Design review of a minibinder against a DUF2019 domain-containing protein

Target, from Actinomycetes, possibly one domain of the protein: MTSSVPPDVPALIERYEALAVAWDTEAVAKRANKIFDQLHAIALHLRPDAEGRKRLEALLAHPNRGVRLKAAGDCLAWASPAAVSALEELVTPRGRHSLSAETTLQEFRAGRMSVDW

Starting design, 92 residues: MKIEAKLIRKPDGIVVIVHFGKIKYVAKKDNVGYIGVMEYDEKGYARRSRGAPVGSDAKSVAKAIIKLMKFLVEITEEDIEELYKKLMKVLS

A model of the two together, with the target as the first chain:
């Protein structure tokens, strides 16, 4: 008997969203890094799955700017046009995460974004 | 850890480049009170970033860069002290 069954895509997206909100507000770096690792693992699981990619792209419209930034970064792994648009919308007007979005977009367009980790 | 810092002033803000060992961190601060730090891997590819609001003075900027780097890399108290000194040198 295997030790577990992989969670389905809807469950993973609910978990990702909750973790991304927590990640955006976590003040203690060590705890934030543990949350980031979980988000990264979920993104890696969703990346090869068509429904996973679609559902992650739905988070690009999330009201929380930190969730939008994190999801956009993960969706660049398949060059999502929606992720590029979400990053552009984070750049202007200026606010929380604008500089991260701008730099991410610049590096992606220049072909300097790491997508294999 | 080998630490170097460099400042580039631009019309729309400043850029602070921090070399921390073999990893580069590029902090960008705009003129409206935000700062973001991007981590680059050893090959020069961008990996991930963190951002925060920041004051305009050198101490606020240096502390923000250190705070954001703590979200990107494990950094010892000794390295924090050296980084702060190097940041204050270029920001002042």
């Amino acid at each position: 008997m295997t030790s577990s069954v992989p969670p389905d895509v809807p469950a993973l997206i609910e978990r990702y969203e909750a973790l991304a909100v927590a990640w955006d507000t976590e003040a203690v770096a060590k705890r934030a890094n543990k949350i980031f690792d979980q988000l990264h693992a979920i993104a890696l699981h969703l990346r090869p799955d068509a429904e996973g990619r679609k559902r992650l792209e739905a988070l690009l419209a999330h009201p929380n700017r930190g969730v939008r930034l994190k999801a956009a970064g993960d969706c660049l792994a398949w060059a999502s046009p929606a992720a590029v648009s979400a990053l552009e919308e984070l750049v202007t007007p200026r606010g929380r995460h604008s500089l991260s979005a701008e730099t991410t977009l610049q590096e992606f367009r220049a072909g300097r974004m790491s997508v294999d980790w | 850890m080998k630490i170097e810092a460099k400042l580039i002033r631009k019309p729309d803000g400043i850029v602070v480049i921090v070399h921390f060992g073999k990893i580069k961190y590029v902090a960008k601060k705009d003129n409206v009170g935000y700062i973001g730090v991007m981590e680059y891997d050893e090959k020069g590819y961008a990996r991930r970033s963190r951002g925060a609001p920041v004051g305009s003075d050198a101490k606020s900027v240096a502390k923000a860069i250190i705070k954001l780097m703590k979200f990107l890399v494990e950094i010892t108290e000794e390295d924090i002290e050296e980084l702060y000194k190097k940041l204050m040198k270029v920001l002042s």

The target site combines helical residues, including Trp23, Phe36, Leu99, Ser100, Thr103 and Glu107, with loop residues around Ala27, Gly95 and Arg112 to Trp117. The binder meets it mainly with strands 3 to 5, one loop and helix 1. All structures and binding effects described here are computed, and none is measured.

1. In the binder's strand 5, Arg47 to Val and Arg50 to Tyr replace residues resting on the target's Trp117 and Trp23, respectively. The mutant is a far poorer predicted binder. Both tryptophan contacts survive and Tyr50 gains a backbone hydrogen bond to target Ser100, but binder Tyr45 leaves target Ser114. Arginine's reach and charge may suit these aromatic partners better.

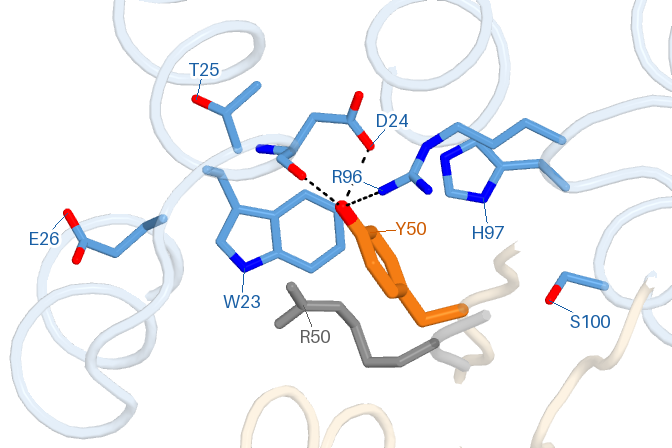
Arg50 to Tyr near target Trp23, Glu26 and Ser100, with the old side chain gray, the new one orange and target residues blue. Here and below, any dashes link polar atoms that lie close in one sampled model; only those that persist from model to model count as bonds in the text.

2. Asp79 to Glu and Leu83 to Ile alter binder helix 2, where neither residue has a steady target contact. The pair is predicted to be tolerated, with no clear gain, and is not kept. These conservative replacements also stay clear of the target.

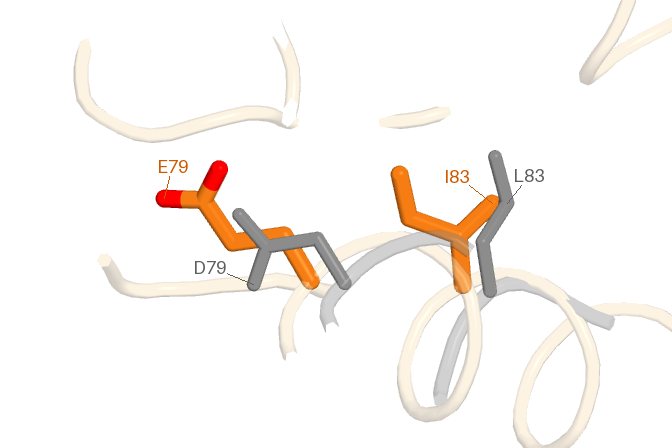
Asp79 to Glu and Leu83 to Ile, with no target residue close enough to draw.

3. Lys28 to Val in strand 3 and Ser49 to Gln in strand 5 change the binder's hydrogen-bond partners for target Gln106 and Ser100. Predicted binding is severely impaired, and the binder cannot be placed reliably. Valine's side chain cannot hydrogen-bond, and glutamine may be too long for serine's place.

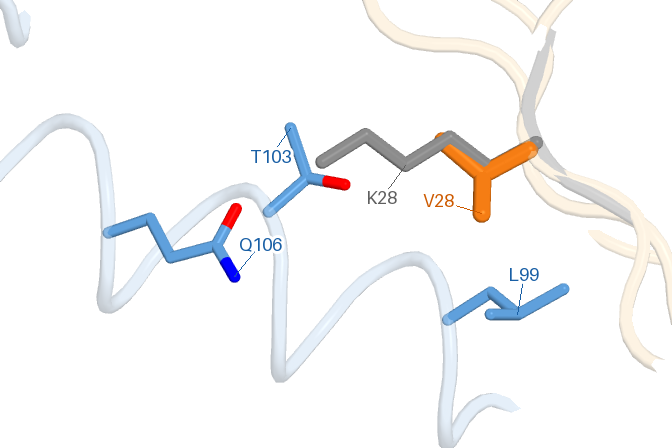
Lys28 to Val, laid onto the earlier pose, near target Leu99, Thr103 and Gln106.

4. Ala46 to Ile and Arg48 to Lys come together in strand 5. Ala46 touches target Glu107 and forms backbone hydrogen bonds with Arg112 and Ser114, while Arg48 lies against target Phe36 and Trp117. The result is a poorer predicted binder. Those contacts persist, Ile46 adds target Thr103 and Met113, and binder Arg50 bonds to the target backbone at Trp23 and Glu26. Binder Met38 loses target Thr104, but the contacts do not readily explain the decline.

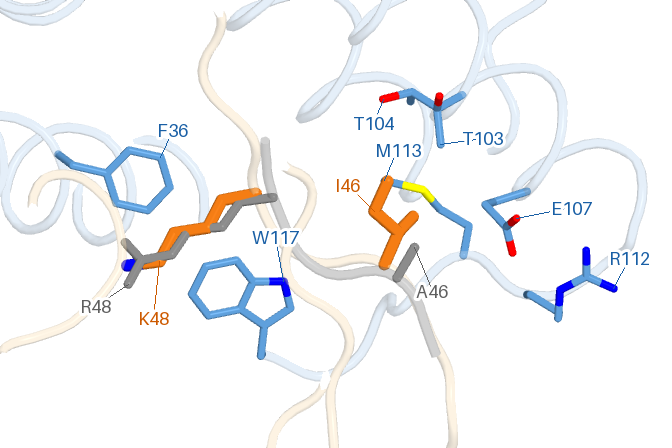
Ala46 to Ile and Arg48 to Lys among target Phe36, Glu107, Met113 and Trp117.

5. Tyr34 to Met and Tyr40 to Phe change strand 4, where Tyr34 covers target Gly95 and Tyr40 leans on and hydrogen-bonds to target Glu107. The mutations are predicted to be damaging. Met34 only grazes target Leu99, and Phe40 stays against Glu107 without the bond. Losing either the flat ring or the hydroxyl could be responsible.

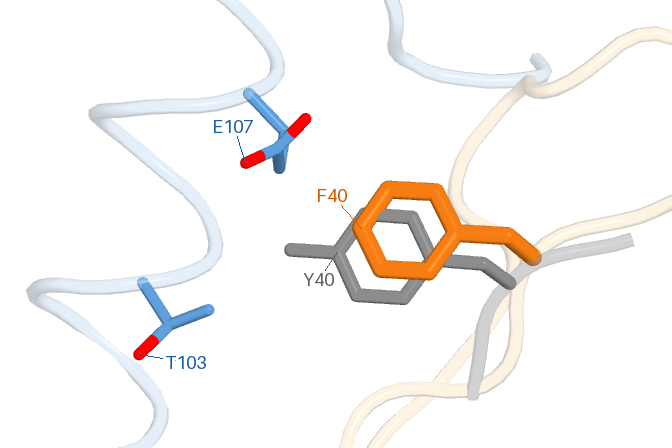
Tyr40 to Phe beside target Thr103 and Glu107.

6. Arg47 to Gln alters the residue on target Trp117, and Lys70 to Ala shortens a helix 1 residue that brushes target Ala29 and Asn33. Together they are predicted to impair binding. Ala70 remains marginal and Gln47 only skims Trp117, while binder Arg48 loses Trp117 and Tyr45 loses Ser114. Arg47 may help hold this target loop against the strand.

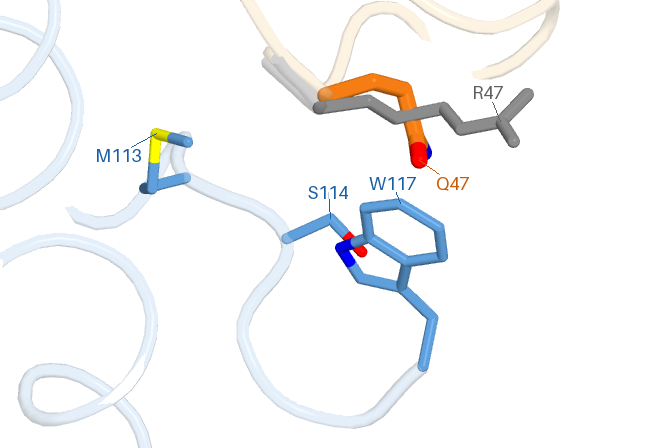
Arg47 to Gln near target Met113, Ser114 and Trp117.

7. Tyr34 to Arg replaces the ring over target Gly95, and Gly51 to Val enlarges a strand 5 position that just reaches target Ser100. This is a much poorer predicted binder, with no dependable binding mode. Arg34 would bring positive charge near target Arg94 and Arg96, and valine may not fit the glycine's space.

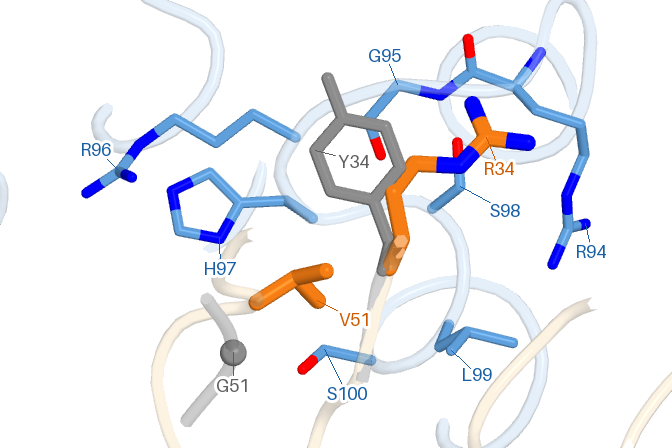
Tyr34 to Arg and Gly51 to Val, laid onto the earlier pose, along target Arg94 to Ser100.

8. Met38 to Asn changes the strand 4 residue lying across target Thr103 and Thr104, and Arg50 to His changes the partner of target Trp23. The predicted damage is severe, and the models settle on no reliable complex. Both replacements are shorter, and asparagine probably covers the threonine methyl groups poorly.

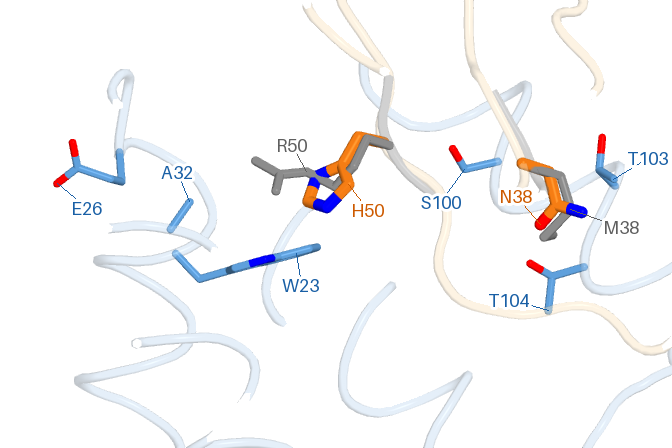
Met38 to Asn and Arg50 to His, laid onto the earlier pose, near target Trp23, Thr103 and Thr104.

9. Tyr34 to Phe removes the hydroxyl from the ring on target Gly95, and Gly36 to Ala adds a methyl where strand 4 scarcely meets target Leu99. The mutant is a better predicted binder and becomes the working design. Phe34 keeps Gly95, both new residues press against Leu99, and binder Tyr45 gains target Met113. Fuller nonpolar cover of the leucine is the likely reason.

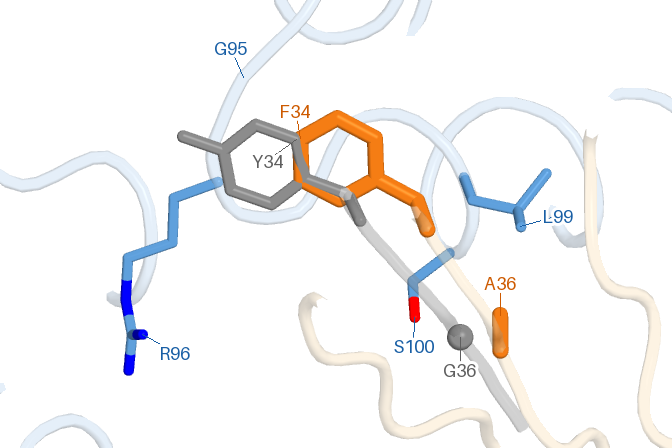
Tyr34 to Phe and Gly36 to Ala beside target Gly95 and Leu99.

10. Phe71 to Tyr and Leu72 to Val fall in helix 1, where Phe71 sits on target Ala27, Ala29 and Ala32, and Leu72 grazes target Asn33. They are predicted to impair binding greatly relative to the new working design. Tyr71 trades its packing against Ala27 for a hydrogen bond to that residue's backbone, and Val72 stays peripheral. The alanine patch may disfavor a hydroxyl, or valine may weaken the helix.

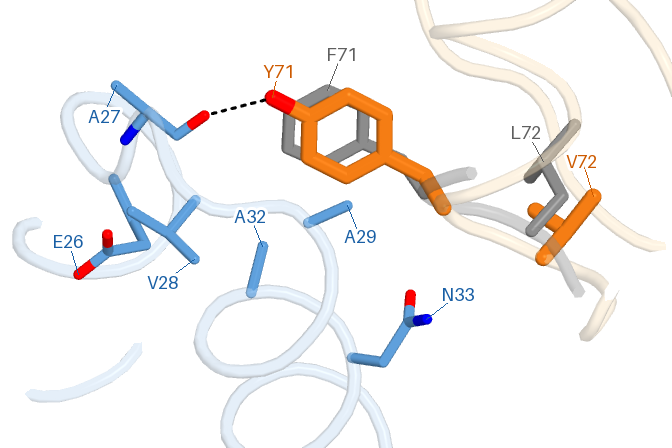
Phe71 to Tyr and Leu72 to Val near target Ala27, Ala29, Ala32 and Asn33.

11. Arg47 to Leu and Arg50 to Met put nonpolar chains in place of the arginines on target Trp117 and Trp23. A far poorer predicted binder results. Both tryptophans stay in contact, but binder Tyr45 loses target Met113, and binder Lys70 loses a backbone hydrogen bond with target Asn33. As in mutant 1, packing alone seems unable to replace at least one arginine.

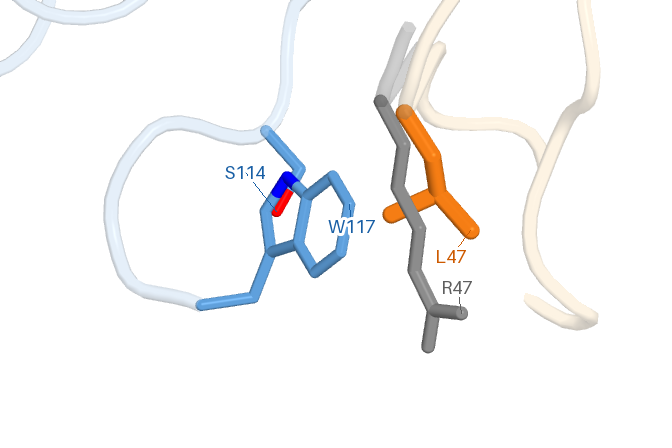
Arg47 to Leu beside target Ser114 and Trp117.

12. Asp30 to Asn neutralizes a binder loop residue that forms a salt bridge with target Arg94, while Leu72 to Glu adds charge near target Asn33. The combination is predicted to be damaging. Asn30 rests on target Leu99 without the bridge, Glu72 has no lasting contact, and binder Phe71 slips off target Ala29 and Ala32. Either loss could matter, despite small gains elsewhere.

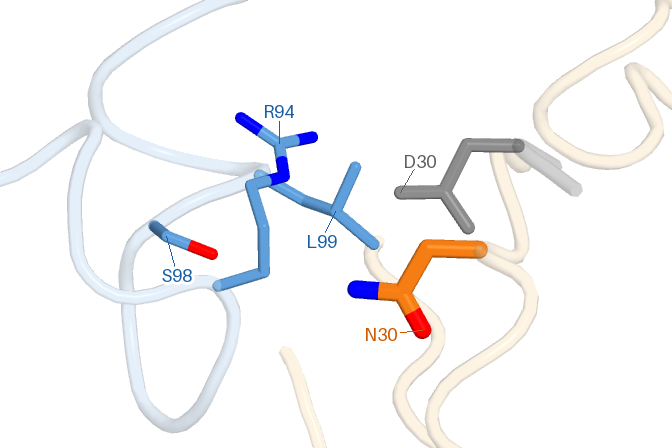
Asp30 to Asn near target Arg94, Ser98 and Leu99.

13. Arg48 to Val and Arg50 to Leu replace the residues against target Phe36 and Trp117, and against Trp23, respectively. Predicted binding is heavily impaired, and the binder's position becomes uncertain. Short, uncharged branches probably cannot reproduce arginine's extended contact with these rings.

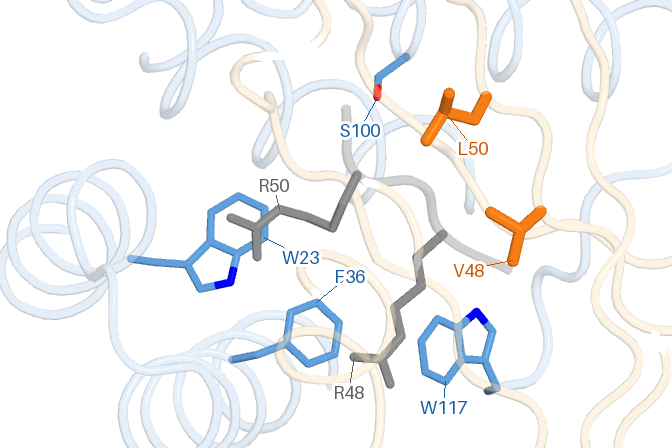
Arg48 to Val and Arg50 to Leu, laid onto the earlier pose, near target Trp23, Phe36 and Trp117.

14. Phe34 to Tyr restores the hydroxyl on the ring against target Gly95 and Leu99, and Lys67 to Glu reverses a helix 1 charge with no steady partner. The mutant is predicted to be tolerated, binding about as well, and is not adopted. Tyr34 touches the target only lightly, Glu67 stays free, and binder Arg50 bonds to the backbone of target Glu26. Ala36 may therefore have mattered more than Phe34 in mutant 9, though the change at 67 clouds the comparison.

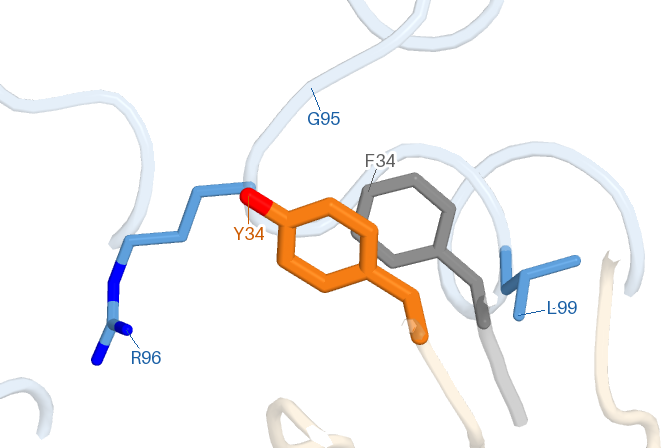
Phe34 to Tyr beside target Gly95, Arg96 and Leu99.

15. Phe34 to Gln removes the ring on target Gly95 and Leu99, and Arg48 to Leu shortens the residue spanning target Phe36 and Trp117. The pair is predicted to be highly damaging. Gln34 keeps only Leu99, Leu48 keeps only Phe36, and binder Tyr45 loses target Met113. Each replacement seems unable to cover both partners.

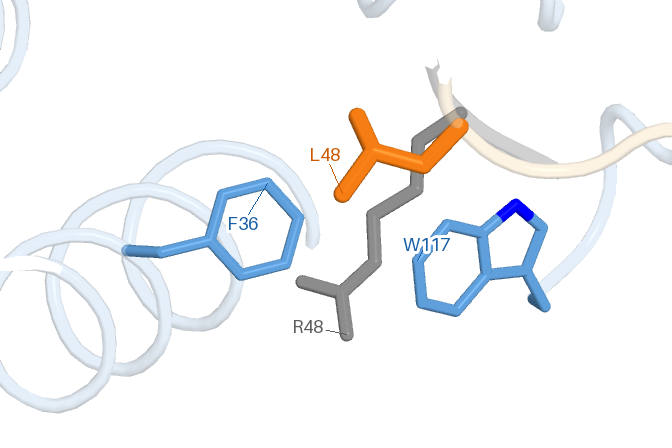
Arg48 to Leu near target Phe36 and Trp117.

16. Ile35 to Tyr in strand 4 and Gly51 to Ser in strand 5 enlarge residues in faint contact with target Leu99 and Ser100. This mutant is a poorer predicted binder. Tyr35 adds little and Ser51 hydrogen-bonds to target His97, while binder Lys28 trades its bond to target Gln106 for contact with Leu99, and Tyr45 loses Met113. The extra bulk may shift the sheet, although binder Val32 and Phe34 gain target Arg94 and Arg96.

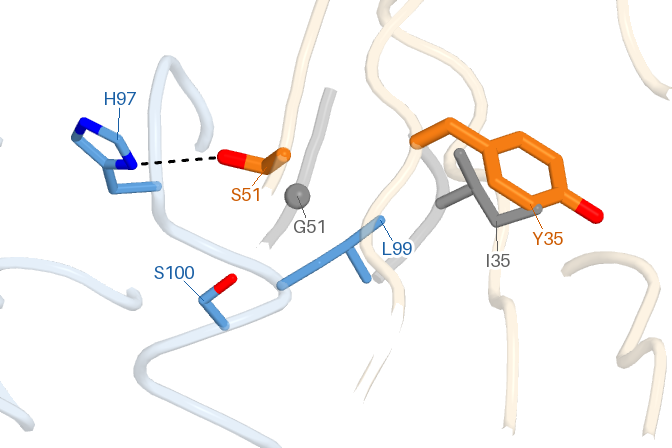
Gly51 to Ser and Ile35 to Tyr near target His97, Leu99 and Ser100.

17. Ile23 to Lys in binder strand 3 and Lys67 to Asn in helix 1 change residues with no persistent target contact. They are predicted to improve binding and join the working design. Neither new residue engages the target. Binder Arg50 exchanges packing on Trp23 for hydrogen bonds to the target backbone at Trp23 and Glu26, Phe71 gains target Val28, and Lys70 loses its bond to Asn33. The effect is presumably indirect and remains unexplained, since the same Arg50 bonds appear in mutant 4.

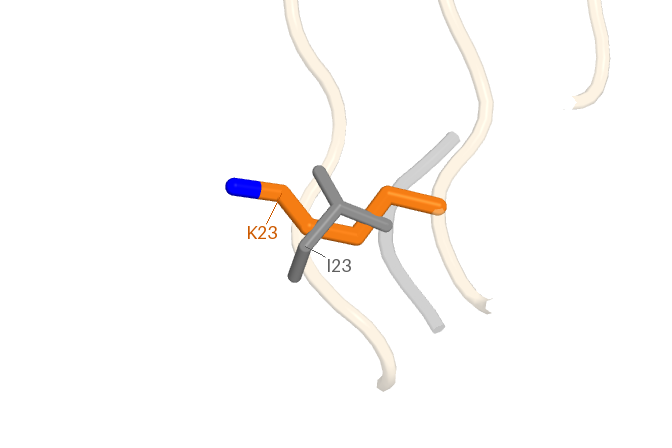
Ile23 to Lys, with no target residue close enough to draw.

Mutant 17 is the best design overall, carrying Ile23 to Lys, Tyr34 to Phe, Gly36 to Ala and Lys67 to Asn. It is a far better predicted binder than the start, and its interface is modelled with confidence.

Final design: MKIEAKLIRKPDGIVVIVHFGKKKYVAKKDNVGFIAVMEYDEKGYARRSRGAPVGSDAKSVAKAIINLMKFLVEITEEDIEELYKKLMKVLS

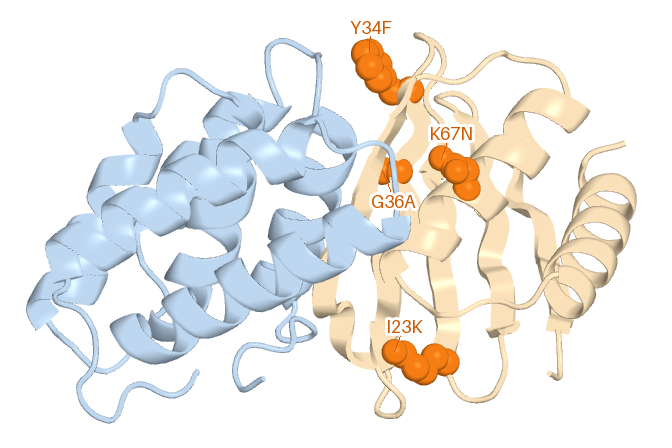
The final complex, with the target pale blue, the binder pale orange and side chains that differ from the start as orange spheres.

Because every mutant carries two mutations, preferences at single positions are inferences. The predictions favor a binder whose strand 5 pairs with the target backbone at Arg112 and Ser114 through a small Ala46, with Tyr45 lying along that loop. They favor arginines at binder positions 47, 48 and 50, facing target Trp117, Phe36 and the Trp23 to Glu26 backbone. Nonpolar surfaces appear to want an aromatic ring at binder position 34 over Gly95, Ala36 on Leu99, Met38 on Thr103, and Phe71 on the Ala27 to Ala32 patch. Binder Lys28, Tyr40 and Ser49 supply hydrogen bonds to target Gln106, Glu107 and Ser100. Asp30 is also worth keeping, though its salt bridge is absent from the final model.

The predictions argue against replacing the three arginines, removing the ring at 34 or those hydrogen-bonding groups, enlarging Ala46, Ser49 or Gly51, and disturbing Phe71 and Leu72.